The target is a RidA family protein: MPEWTENYGGLSRSAAVKKGRMIHLSGQSSVDHTSGETVGGFDIVAQCDKAYANIARIMEESGYRMDDVVNTIEWVAPNGLMEYRKLSEVRRKYFGDRYPSATGVSMHRILGKPEQLIEVTAVAIV

The starting binder is a nanobody, numbered sequentially along its chain: QVQLQESGGGLVQAGGSLRLSCAASRSIDSIIFMNWYRQPPGMQRELVATILDDDTPAYADSVKGRFTISRDRARNTVYLQMNSLKPEDTGVYYCNALIEREGEFDFDYYWGQGTQVTVSS

Modelled complex:
């Protein structure tokens, strides 16, 4: 099996798929894909930082860069909404002054561990 | 409008236990999330435990294995059982409810007034 599938907890999905010049990443959370443990507890800033770090790692392991990411969607659980505005610092850390197109979505529940407050989907063009 | 009233705080020796209660002024069946936050002295409020509408719980890492959140729907009350208490658990504990607005995609947030928990060494 590809390393991506094994690192993603044995789920029936790839960490990323490249077709032509497009790279579609599976949703990334605060999960450390080596240990299977979540990072950040109930801190959405810490969770978001780990989610973007996971995206950056996948891009680098594939031979590409974070500035190849052109779109993100941030999926936010209700308990993360009050602190959502703090995430601008995280986005600046990973994208500098060239941000992808982006949207944030409030949703009832993320299909993950109950403490999960955010998941990020990303698309890149290389 | 929901009013939340916490009780059960107090002074307890390290290693001891307390059970906090949060009584809601109306049925909690429509409440999406019920939460316990705490505010340690001189620090920001932090989420300690949450219980979802299907009674699935989650906990901050600092309290996992020691605290248990539960709900009694008949009494419109949420509990926080706190075992093996440590001095760092000292703070004001707040109950919080998130209620989905009827016919909308947004939430109303309700807070209790808090109950003091002090854990002595």

None of these binders has been made or assayed; all structures and outcomes are computed.

The first design changes Asp53 to Pro, Thr56 to Val and Tyr59 to Trp, and is predicted to bind more weakly than the starting nanobody, which remains the parent. Val56 still rests on target Pro114, position 53 loses a marginal contact with target His108, and binder Glu100 gains a hydrogen bond to that histidine. These shifts do not explain the decline.

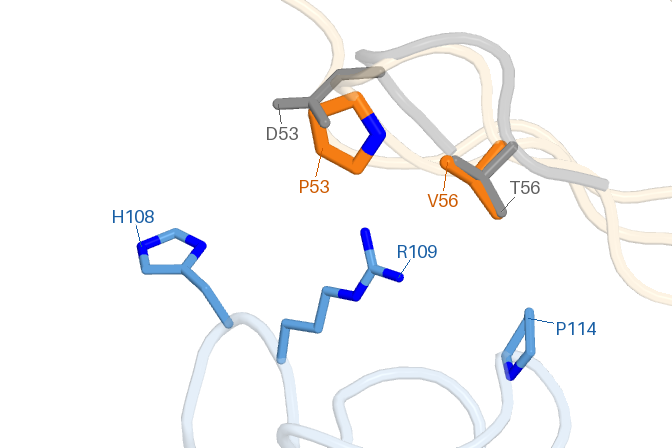
Thr56 to Val and Asp53 to Pro near target His108, Arg109 and Pro114, with old side chains gray, new ones orange and target residues blue. Dashes in these pictures mark polar contacts in a single prediction; the discussion ignores those that don't recur across predictions.

With Ala58 to Tyr and Leu98 to Trp, the modelled interface deteriorates sharply. In the parent, Ala58 sits against target Phe42, Pro114 and Glu115, and Leu98 against target Pro78. The design has no reliable binding arrangement, perhaps because one or both larger rings cannot fit.

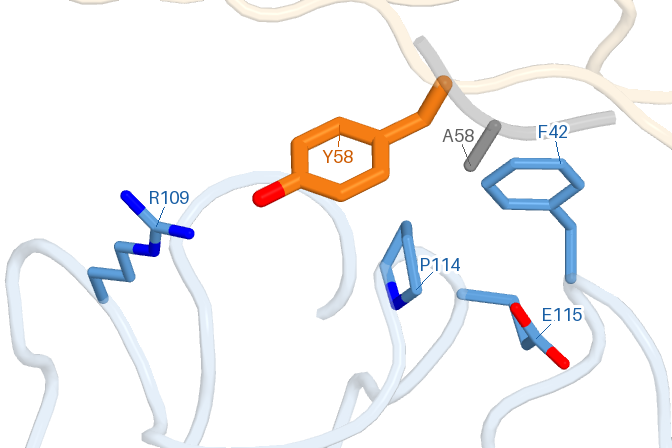
Ala58 to Tyr beside target Phe42, Pro114 and Glu115.

Combining Ile32 to Val, Ala58 to Tyr and Tyr109 to Trp is expected to hurt greatly. The parent's Ile32 touches target His108, while its Tyr109 lies on target Met82 and hydrogen-bonds to the Pro78 backbone. The new contacts are uncertain, though suspicion falls on the recurring Tyr58.

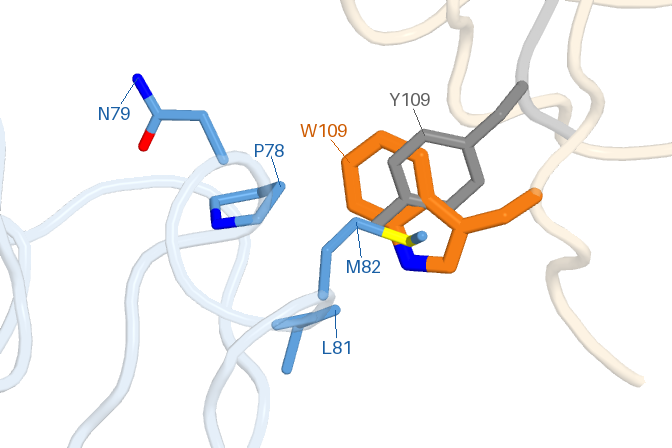
Tyr109 to Trp beside target Pro78 and Met82.

A design carrying Thr50 to Arg and Thr56 to Asn is predicted to bind far more weakly. Binder Thr50 ordinarily touches target Phe42 and hydrogen-bonds to target Asn79. Arginine may be too long for that space, but the complex cannot be modelled with confidence.

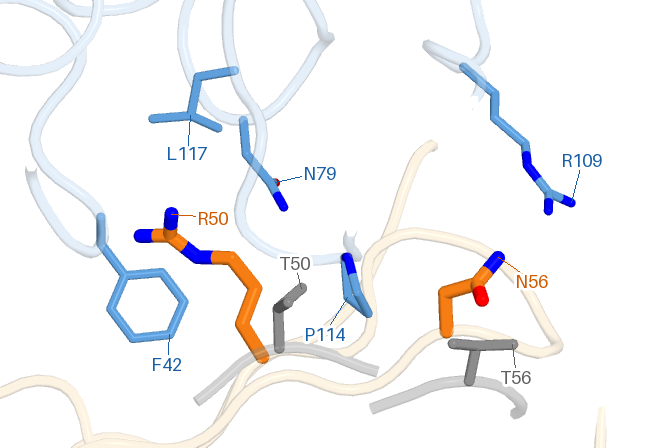
Thr50 to Arg and Thr56 to Asn near target Phe42, Asn79 and Pro114.

The replacements Asn35 to His, Ala58 to Tyr and Tyr59 to Met are expected to hurt severely. No dependable placement emerges. Tyr58 again suggests crowding, although disturbing the hydrogen bond from binder Asn35 to target Asn79 could also matter.

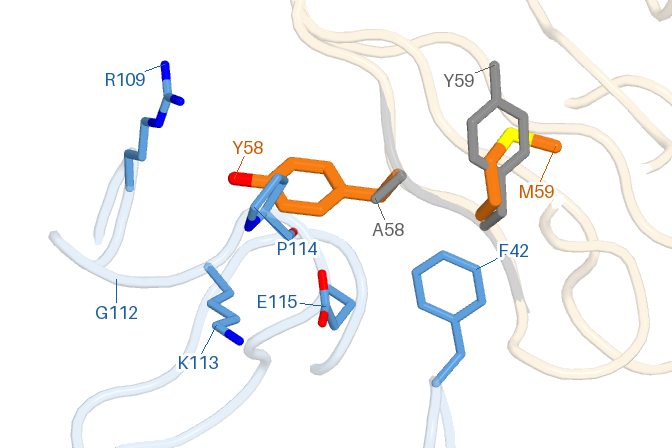
Ala58 to Tyr and Tyr59 to Met, overlaid on the parent's pose, near target Phe42, Pro114 and Glu115.

After Phe33 to Tyr and Phe107 to Tyr, the modelled interface improves, and this design becomes the parent. Both rings keep their contacts, position 33 with target Pro78 and position 107 with target Pro78 and Leu81. Tyr33 also reaches target Asn79 and hydrogen-bonds to the His108 backbone. Adding a polar bond without sacrificing ring packing plausibly explains the gain, though neither replacement is tried alone.

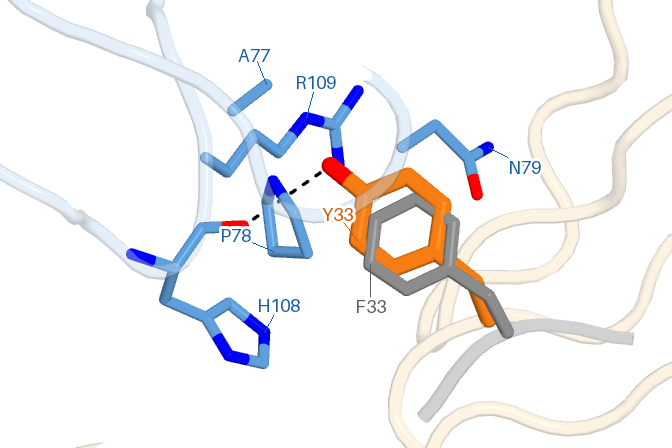
Phe33 to Tyr beside target Pro78, Asn79 and His108.

Changing Tyr33 to Phe, Ala58 to Lys and Leu98 to Ile gives a design predicted to bind much more weakly. Its position on the target is unresolved. The reversion removes the hydroxyl available to the target His108 backbone, and lysine puts another long side chain at the apparently cramped position 58.

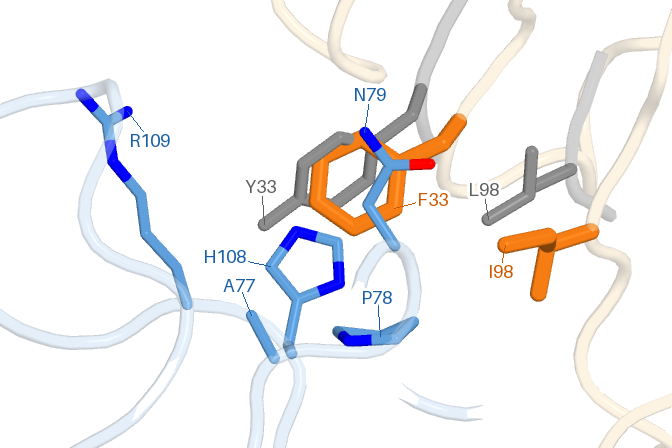
Tyr33 to Phe and Leu98 to Ile near target Pro78, Asn79 and His108.

The pair Ile32 to Leu and Ala58 to Gly is expected to help, and both are carried forward. Leu32 keeps the contact with target His108, while Gly58 only grazes target Phe42, Pro114 and Glu115. That glutamate gains a hydrogen bond from the binder's Tyr59 backbone and regains the starting nanobody's salt bridge with Lys64. Removing a methyl group may let this stretch of binder settle closer.

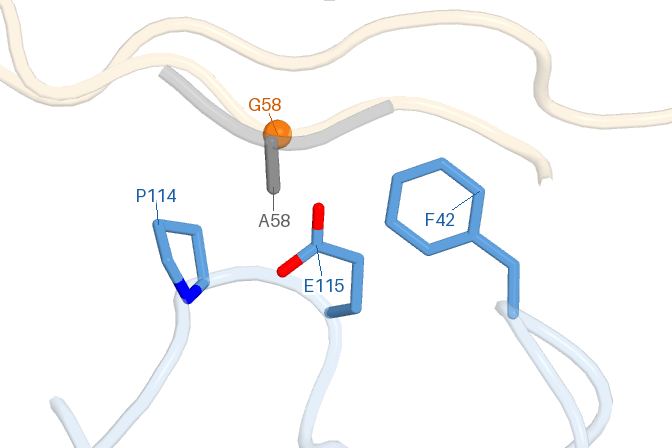
Ala58 to Gly beside target Phe42, Pro114 and Glu115.

With Thr56 to Gly, Tyr59 to Gly and Tyr109 to Asp, the modelled interface deteriorates markedly. The short Asp109 loses the bond to the target Pro78 backbone and scarcely reaches Met82. The hydrogen bonds from binder positions 59 and 33 to target Glu115 and His108 also disappear, and Gly56 only skims target Pro114. New contacts elsewhere, including binder Tyr107 with target His108, evidently do not compensate.

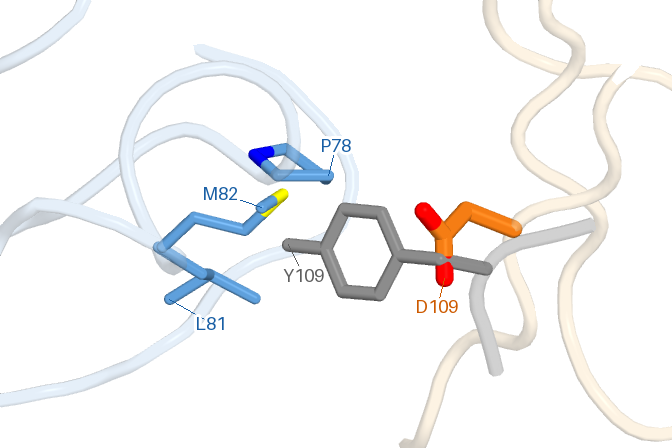
Tyr109 to Asp beside target Pro78, Leu81 and Met82.

Introducing Thr50 to Leu and Tyr107 to Met is expected to hurt substantially. Leu50 still meets target Phe42 but has no hydroxyl to bond with Asn79, and binder Met107 makes only glancing contact with target Pro78 and Leu81. The binder's Lys64 salt bridge also goes. Hydrophobicity alone seems insufficient at one or both positions.

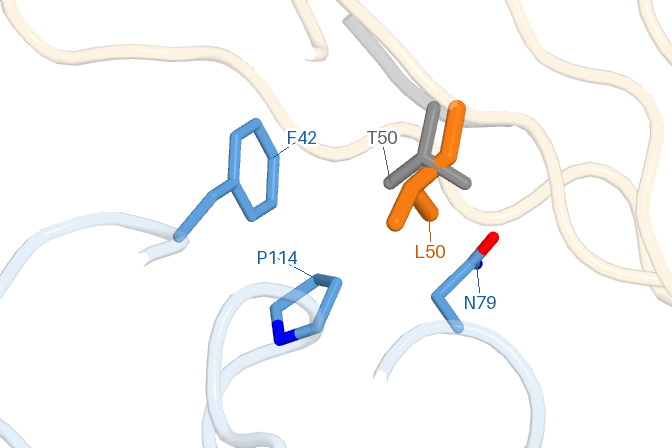
Thr50 to Leu beside target Phe42, Asn79 and Pro114.

The design with Gly58 to Asp and Tyr109 to Phe is predicted to bind far more weakly. Without a trustworthy structure, the causes are conjectural: aspartate would add bulk and negative charge near target Glu115, and phenylalanine lacks a hydroxyl for the target Pro78 backbone.

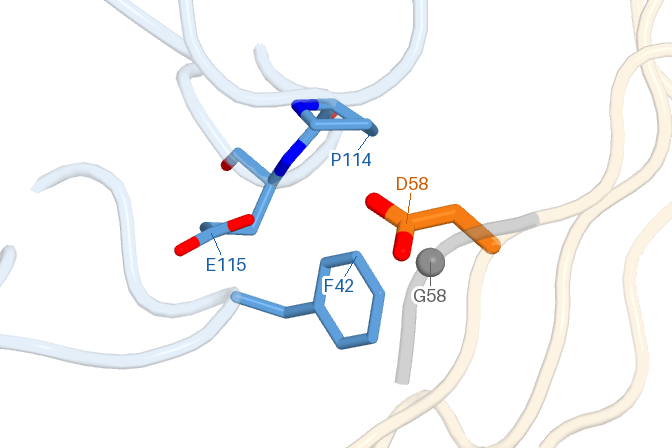
Gly58 to Asp beside target Phe42, Pro114 and Glu115.

Following Tyr33 to Gln and Pro57 to Phe, the modelled interface deteriorates greatly. Gln33 hydrogen-bonds to target Asn79 but gives up the ring's packing on Pro78 and the bond to the His108 backbone, probably a poor exchange. Phe57, like the proline, hardly touches target Pro114, and binder Leu52 and Thr56 lose their hold on that residue.

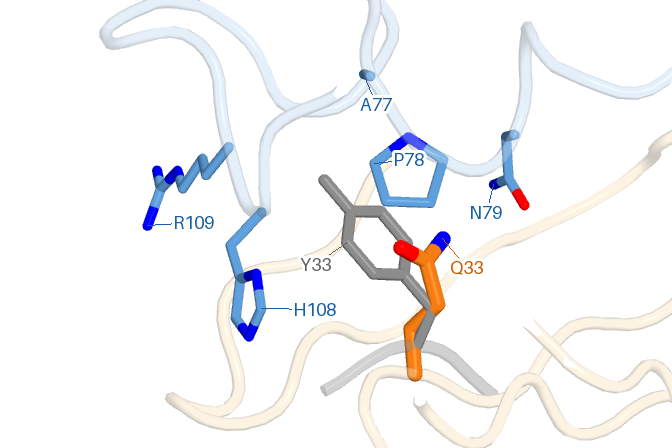
Tyr33 to Gln beside target Pro78, Asn79 and His108.

Together, Asp106 to Gly and Tyr109 to Arg leave predicted binding about the same, so the parent stays. Binder position 106 has no lasting contact in either form. The new arginine preserves both the bond to the target Pro78 backbone and the packing on Met82, suggesting that a long hydrogen-bond donor can stand in for tyrosine here.

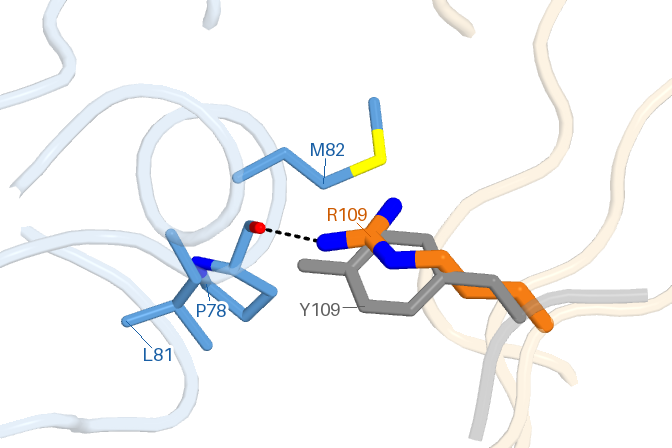
Tyr109 to Arg beside target Pro78, Leu81 and Met82.

Thr56 to Pro with Tyr107 to Phe is expected to make little difference, and neither is kept. Pro56 has less contact with target Pro114, and target Arg109 switches its salt bridge from binder Asp54 to Asp55. Phe107 still covers target Pro78 and Leu81, so the ring appears to matter more than its hydroxyl in this parent.

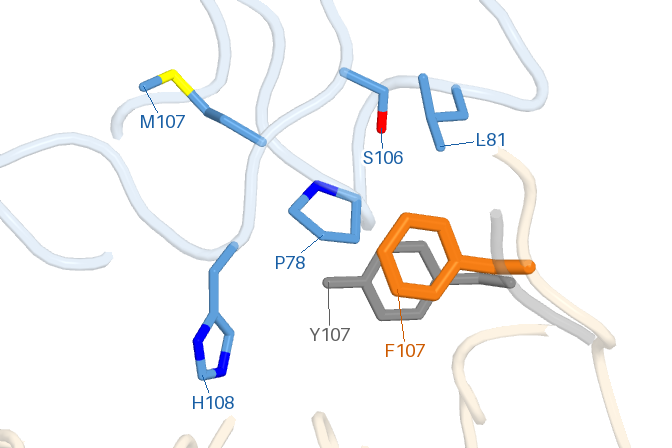
Tyr107 to Phe beside target Pro78, Leu81 and His108.

A design combining Thr56 to Arg, Leu98 to Ile and Phe105 to Arg is predicted to bind more tightly and becomes the parent. Arg56 trades packing on target Pro114 for a hydrogen bond to the Gly112 backbone, despite lying near the like charge of target Arg109. Ile98 touches target Asn79 as well as Pro78, while Arg105 just brushes target Ser106. Binder Tyr107 gains bonds to the backbone of target Met107 and His108. Collectively, these additions may outweigh the loss of the Lys64 salt bridge.

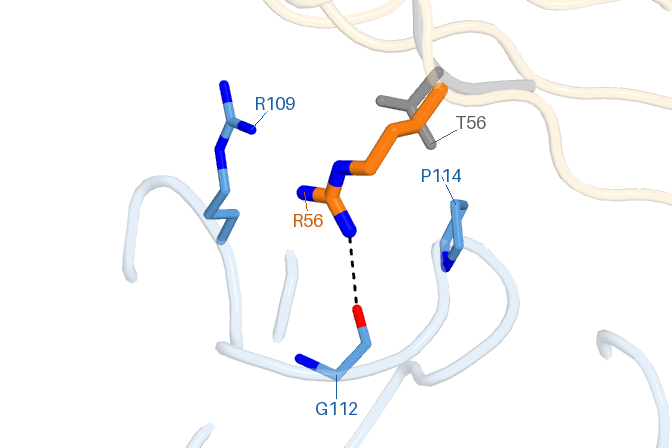
Thr56 to Arg beside target Arg109, Gly112 and Pro114.

Changing Asn35 to Ile and Ile98 to Phe is expected to hurt badly. The binder cannot be placed reliably. Its Ile35 side chain cannot hydrogen-bond to target Asn79, and Phe98 may crowd target Pro78 and Asn79.

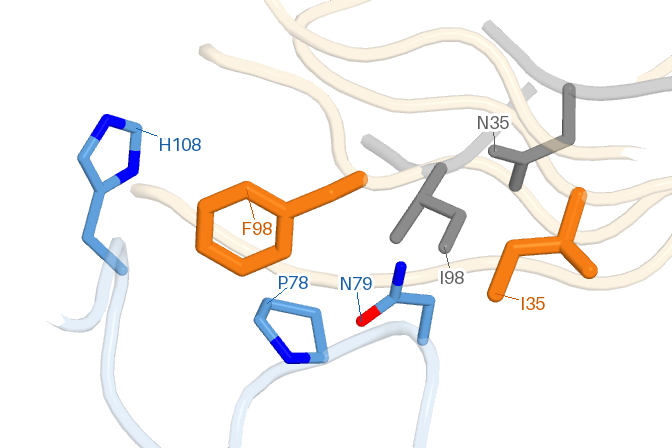
Ile98 to Phe and Asn35 to Ile near target Pro78, Asn79 and His108.

The best design carries Leu32, Tyr33, Arg56, Gly58, Ile98, Arg105 and Tyr107. Its interface is modelled with confidence, and it is predicted to bind far more tightly than the starting nanobody.

Its sequence is: QVQLQESGGGLVQAGGSLRLSCAASRSIDSILYMNWYRQPPGMQRELVATILDDDRPGYADSVKGRFTISRDRARNTVYLQMNSLKPEDTGVYYCNAIIEREGERDYDYYWGQGTQVTVSS

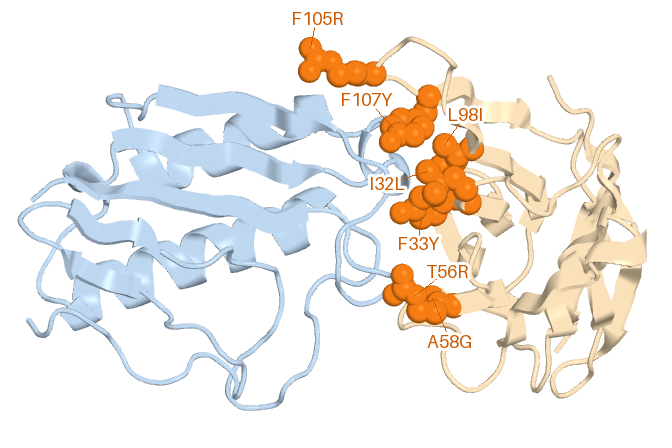
The final complex, with the target pale blue, the binder pale orange and side chains that differ from the start as orange spheres.

The predictions favor a binder that surrounds target Pro78, Asn79, Leu81 and Met82 while hydrogen-bonding to nearby backbone. On the binder, that means tyrosine at 33, an aromatic ring at 107, leucine or isoleucine at 98, and a long donor such as tyrosine or arginine at 109. The small polar Asn35 and Thr50 serve target Asn79, while framework Leu47 and Ala60 cover target Phe42 and Trp111 covers target Met82.

Along the target loop from His108 to Glu115, the favored binder offers Leu32 and Leu52 for packing, Asp53 and Asp54 for target Arg109, Arg56 for the target Gly112 backbone, and glycine at 58 beside the backbone bond from Tyr59. The predictions argue against anything larger than alanine at 58, aromatic bulk at 98, larger replacements at 35 or 50, loss of the rings at 33 or 107, and aspartate at 109. Each preference is inferred from replacements made in combination.